The binder covered a patch of 3-hydroxylacyl-ACP dehydratase from Myxococcota made up of a strand edge, an adjoining helix and several loops, where hydrophobic side chains lay among acidic ones. Every structure and every effect on binding described here was predicted by computation, and none was measured.

Target sequence: MSEAPPVDAGPPWPPVAELVPHEPPMLLIEAVLDWSPERARISATVRPGSPFVHEGRLEASYCLEYMAQAIAAARGLQVRLSGEPPSMGVLLGSRELRLEVESLAVGDALELVVERVYVEGKLGSYACETWRAGQRVASATINVMSASAEDLAGGEGAQSS

Starting binder, 83 residues: MPVKFLFIFKKDKKKEKRLQITMHFFEHDDGSKEIKVGSYAEGFSEEELEKIAEEIEKIARKIEPNAEVYAKDGKIYARVKER

Here is the predicted structure of the unmutated complex.
Amino acid sequence: MSEAPPVDAGPPWPPVAELVPHEPPMLLIEAVLDWSPERARISATVRPGSPFVHEGRLEASYCLEYMAQAIAAARGLQVRLSGEPPSMGVLLGSRELRLEVESLAVGDALELVVERVYVEGKLGSYACETWRAGQRVASATINVMSASAEDLAGGEGAQSS
Amino acid sequence: MPVKFLFIFKKDKKKEKRLQITMHFFEHDDGSKEIKVGSYAEGFSEEELEKIAEEIEKIARKIEPNAEVYAKDGKIYARVKER
């Protein structure tokens, strides 16, 4: 007997801009497509005005940034739905970044899939993939640590691993 | 391939100033090092960005001691400086 089902994770979910600290044009992701506490699917499009695009191309290594923002959105939605005070995720780093292509083109529609594979204390680890046209173009394991708002006092955030 | 992240933002709503920077610090199998940057700045003078770049450089050097961070044409850039 649950007093309140924690989530009916059906659409519409909140706009991603409400879930992450990134702002256009640094905000790369567009919409939550599917979400649960352990897994999310997030859409994006390679945009010509992106700071990461040069001469119509996005170096594939930048898929890492898309996947990182997808994690931030998934965690932001978890916090919003739980009713807990906001907590910040600090990206620590990536292991096993793998790229199947050298670059992507402006206009490419992407789907970011992020899955939480463990949590211990403040540490979390996500298995992440970037998909284009039904084919995986990148994957990584990304490590994240929760940080309090006091750790980021001053309205400015610096995150490193 | 290991990668480290740095994300920095500054926002002053009263002055309509915004800055967001992401840096990825790569170490390749041959030992070479590379910094890839995406940045956006609005409302800052070039002098203000130069001072911000100096502050960011100090932070970046905690990750990569040979990092050089600089402002040019309204944007923040970074590279690994050869010694």

The starting design met the target mainly through three strands. The first paired with the target's backbone at Ser94 and laid Val3 and Phe5 against the target's Leu64. The second offered Thr22 and His24 to the target's Glu65, and the third placed Lys36 beside the target's Glu59. Each variant was made from the baseline, the best design up to that point, and compared with it.

V37T changed a third-strand valine that only grazed the target's Tyr62. Computed binding went up, and the variant became the baseline. Thr37 made a backbone hydrogen bond to Tyr62, while the binder's first strand gained contact with the target's Met88 and loosened from its C-terminal tail. Since the new bond involved backbone, the gain may have reflected strand placement more than the added hydroxyl.

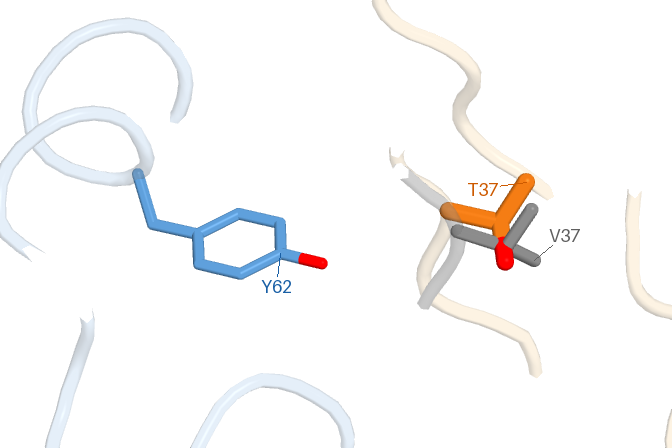
V37T beside the target's Tyr62, with the old side chain gray, the new one orange and target residues blue. The close-ups each come from a single predicted structure, whose polar contacts are dashed; the text goes by what most predictions agree on, which may be fewer bonds.

T22K replaced the binder threonine that rested on the target's Met26 and Phe52 and hydrogen-bonded to Glu65. The result was a large predicted loss, and the binder could not be placed reliably. Although lysine complements glutamate in charge, it was probably too long for a site that suited a compact hydroxyl.

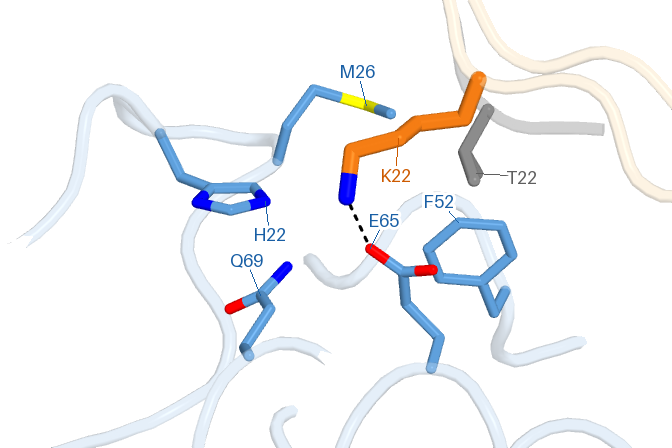
T22K with the target's His22, Met26, Phe52, Glu65 and Gln69.

G38K added a side chain where the binder's third strand passed lightly over the target's Met26, Pro51 and Phe52. Computed binding fell sharply. Lys38 hydrogen-bonded to the Pro51 backbone and lay against Pro51, Phe52 and Tyr62, but the binder's Met1, Phe5 and Phe9 each lost a contact. Making room for lysine apparently disturbed the first strand.

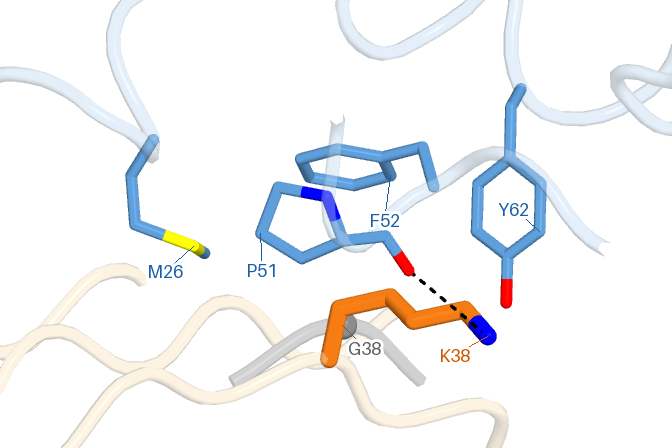
G38K with the target's Met26, Pro51, Phe52 and Tyr62.

V3L lengthened the binder residue that sat against the target's Leu64 and paired through its backbone with Ser94. The edit was predicted to be very harmful, leaving no dependable binding mode. Valine branches at its beta carbon and favors an extended strand, whereas leucine branches farther out, a shape that may have fitted this edge poorly.

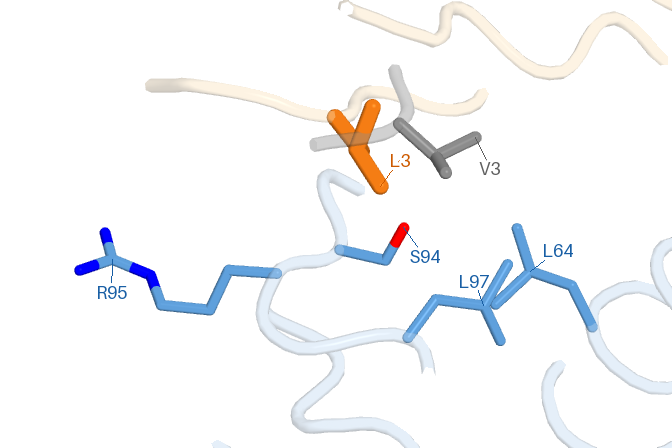
V3L with the target's Leu64, Ser94, Arg95 and Leu97.

K4Y exchanged a binder lysine that brushed the target's Leu92, Gly93 and Ser161. The predicted effect was negative, though less severely so. Tyr4 remained at the fringe of Leu92 and Gly93, and the binder's His24 gained contact with the target's Tyr62. The ring found no surface to bury, but the contacts offered no clear cause for the loss.

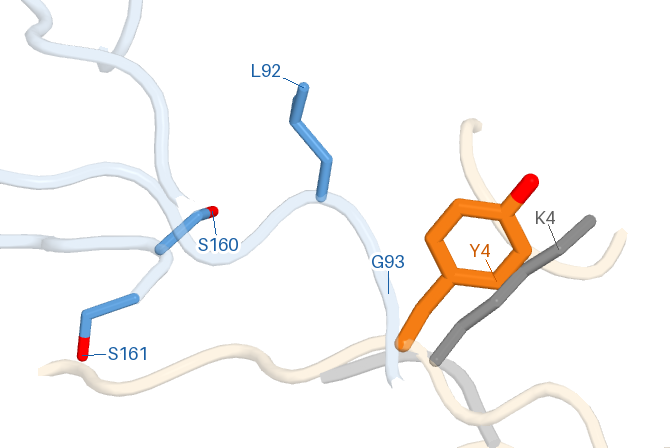
K4Y with the target's Leu92, Gly93, Ser160 and Ser161.

V3L+L6I+F9L altered three residues of the binder's first strand: Val3 at the paired edge, Leu6, which had no lasting target contact, and Phe9, which lay on the target's Met88. Computed binding went down steeply. Leu3 kept the pairing with Ser94 but rested on the target's Leu97 instead of Leu64, Ile6 found no partner, and Leu9 only skimmed the target's Pro21. V3L had already been costly alone, so the other edits could not be judged from this variant.

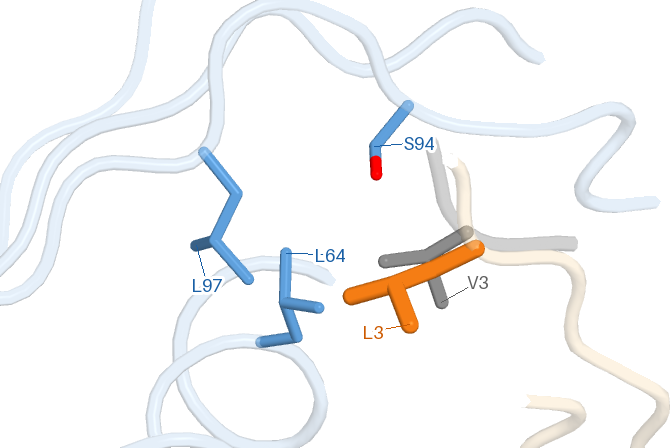
V3L with the target's Leu64, Ser94 and Leu97.

L6I was then made by itself, exchanging the binder's unengaged leucine for its isomer. A large predicted loss followed. Ile6 did reach the target's Ala158, and no other contact changed, so the interface left this result unexplained.

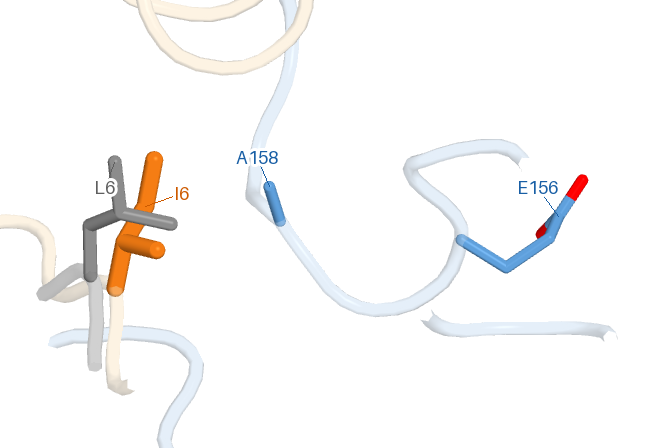
L6I with the target's Glu156 and Ala158.

F7D put a carboxylate in place of the binder ring that covered the target's Pro21 and His22. The predicted effect was strongly negative. Asp7 sat close to the target's Glu65, and the binder's Met1, Phe9 and Gln20 each lost an interaction. Removing hydrophobic cover while bringing like charges together was the probable cause.

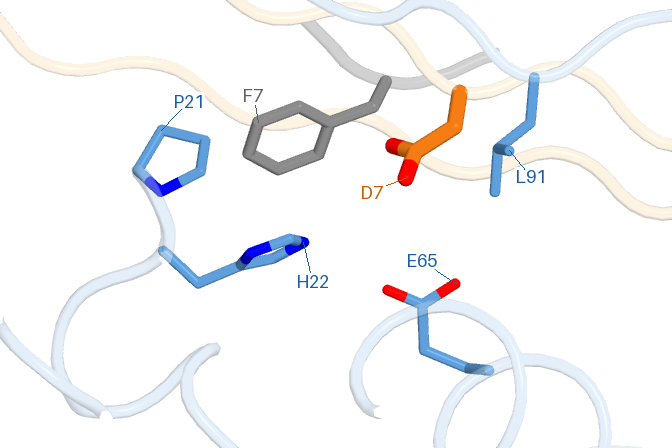
F7D with the target's Pro21, His22, Glu65 and Leu91.

G38R returned to the binder glycine facing the target's Met26, Pro51 and Phe52. Computed binding dropped a long way. Arg38 lay on Met26 and Phe52 and hydrogen-bonded to the Pro51 backbone, but the whole binder shifted, and Met1, Phe5 and Phe7 lost earlier partners. As with lysine, a long cationic side chain seemed to win local contacts at the expense of the wider fit.

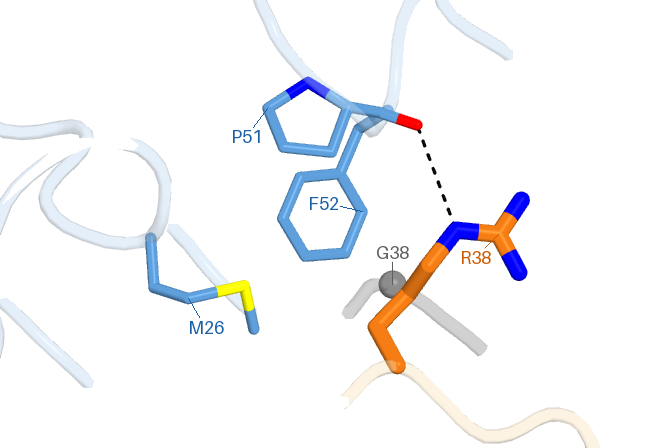
G38R with the target's Met26, Pro51 and Phe52.

K10L+Q20L+S39V made three polar binder positions hydrophobic. Lys10 had no persistent partner, Ser39 grazed the target's Met26 and Pro51, and Gln20 hydrogen-bonded to the backbone of the target's Pro21 and Glu23. The combination was predicted to be very harmful, and its placement was uncertain. Leucine could not supply the glutamine's hydrogen bonds, a plausible cause, although no edit was isolated.

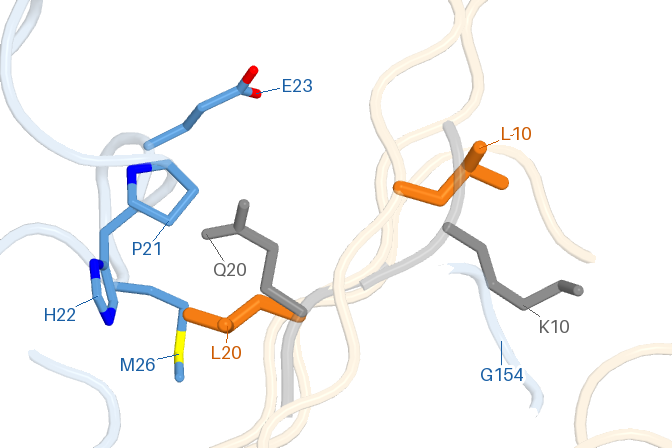
Q20L and K10L, laid onto the baseline's pose, with the target's Pro21, His22, Glu23, Met26 and Gly154.

F7Y+Q20W+K36S changed the binder's ring over the target's Pro21 and His22, the same glutamine, and the lysine that formed a salt bridge with the target's Glu59 and a hydrogen bond with Ser61. The predicted loss was again large, with no trustworthy model of the complex. Crowding by tryptophan, burial of the tyrosine hydroxyl or removal of the salt bridge could each have contributed.

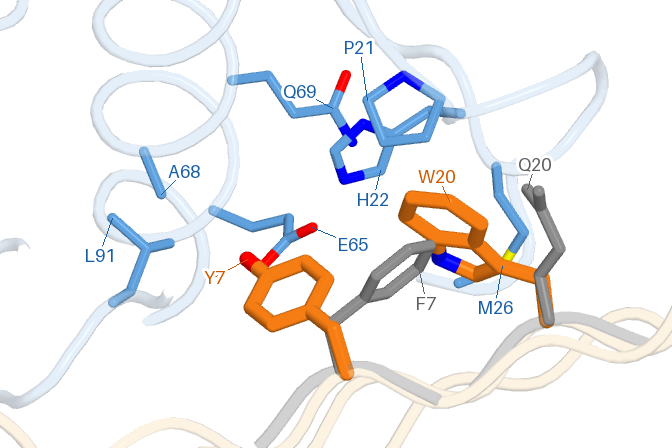
Q20W and F7Y, laid onto the baseline's pose, with the target's Pro21, His22, Met26, Glu65, Ala68, Gln69 and Leu91.

I21A trimmed a residue of the binder's second strand that made only glancing contact with the target's Met26. The edit was predicted to be helpful and joined V37T in the baseline. Ala21 touched Met26 just as lightly, and the other contacts stayed the same. Any benefit may therefore have arisen within the binder, perhaps in how the strand settled.

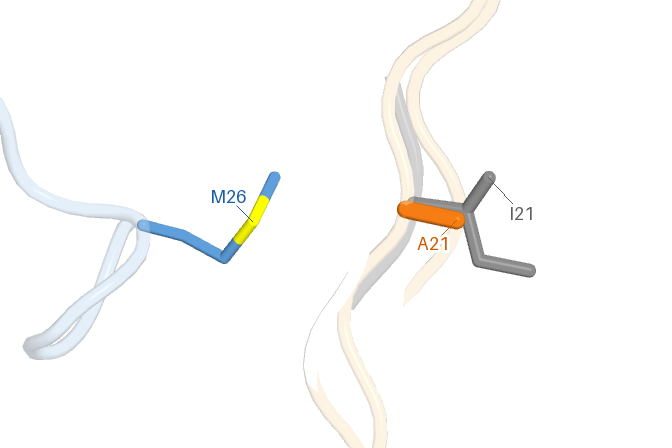
I21A with the target's Met26.

P2E+F7I+E54K changed the binder's Pro2, at the margin of the target's Ser94 and Arg95, along with Phe7, on the target's Pro21 and His22, and Glu54, a helix residue without stable target contact. Computed binding was essentially unchanged, and the baseline was kept. Glu2 stayed marginal and Lys54 unengaged, while Ile7 turned to the target's Leu91 and the binder's Phe9 took over Pro21 and His22. Unlike aspartate, a nonaromatic hydrophobe seemed acceptable at position 7, at least in this combination.

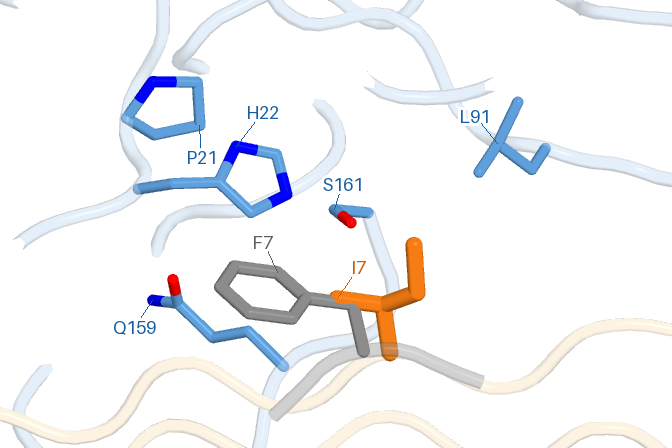
F7I with the target's Pro21, His22, Leu91, Gln159 and Ser161.

V3I added one carbon to the binder valine beside the target's Leu64 and Ser94. It was predicted to be harmless but no advance, and was not carried forward. Ile3 preserved the backbone pairing and the Leu64 contact while also reaching the target's Leu97. The contrast with leucine suggested that beta branching mattered more than size.

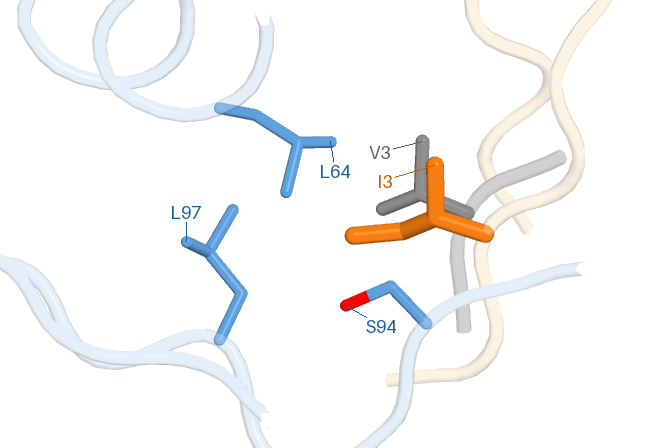
V3I with the target's Leu64, Ser94 and Leu97.

P2E+Q20E+T37M changed the binder's marginal Pro2, the Gln20 that bonded to the backbone of the target's Pro21 and Glu23, and the Thr37 that made a backbone hydrogen bond to the target's Tyr62. This gave a predicted gain, and all three edits were carried forward. Met37 kept its bond, and Glu2 only brushed Ser94. Glu20 retained the bond to Glu23, despite their like charges, but lost the one to Pro21. Elsewhere the binder's Phe5 gained backbone pairing with the target's Leu92, and Phe7 moved onto Leu91. Fuller strand pairing may have explained the gain, which could not be assigned to any one edit.

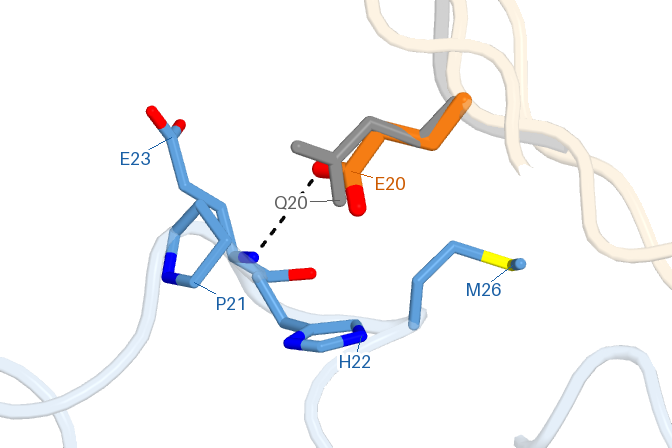
Q20E with the target's Pro21, His22, Glu23 and Met26.

This variant was the best design overall, differing from the start by P2E+Q20E+I21A+V37M. Its computed binding was far above that of the starting design, and its interface was modelled with confidence.

Final binder: MEVKFLFIFKKDKKKEKRLEATMHFFEHDDGSKEIKMGSYAEGFSEEELEKIAEEIEKIARKIEPNAEVYAKDGKIYARVKER

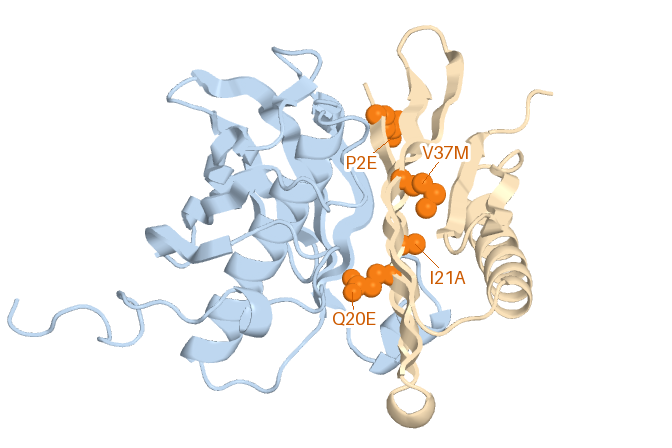
The final complex, with the target pale blue, the binder pale orange and side chains that differ from the start as orange spheres.

The predictions favored a binder strand paired with the target's backbone at Leu92, Ser94 and Glu96, presenting hydrophobic side chains along its length. That meant beta-branched valine or isoleucine at binder position 3, Phe5 against the target's Leu64, Leu91 and Ile142, a hydrophobe at position 7, and Phe9 over the target's Pro21 and His22. The binder's Phe26 and Tyr40 covered further nonpolar surface, at the target's Leu97 and at Pro25 and Met26, respectively.

Around this core, the favored design answered the target's acids with polar partners: compact Thr22 and His24 for Glu65, Lys36 for Glu59, and Lys11 and Arg18 for Glu23. Glutamine or glutamate suited binder position 20, threonine or methionine 37, alanine 21 and glycine 38. The predictions disfavored long cationic side chains at binder positions 22 and 38, leucine at 3, tyrosine at 4, isoleucine at 6 and aspartate at 7. Hydrophobes at 20 were also suspect, although they appeared only alongside other edits.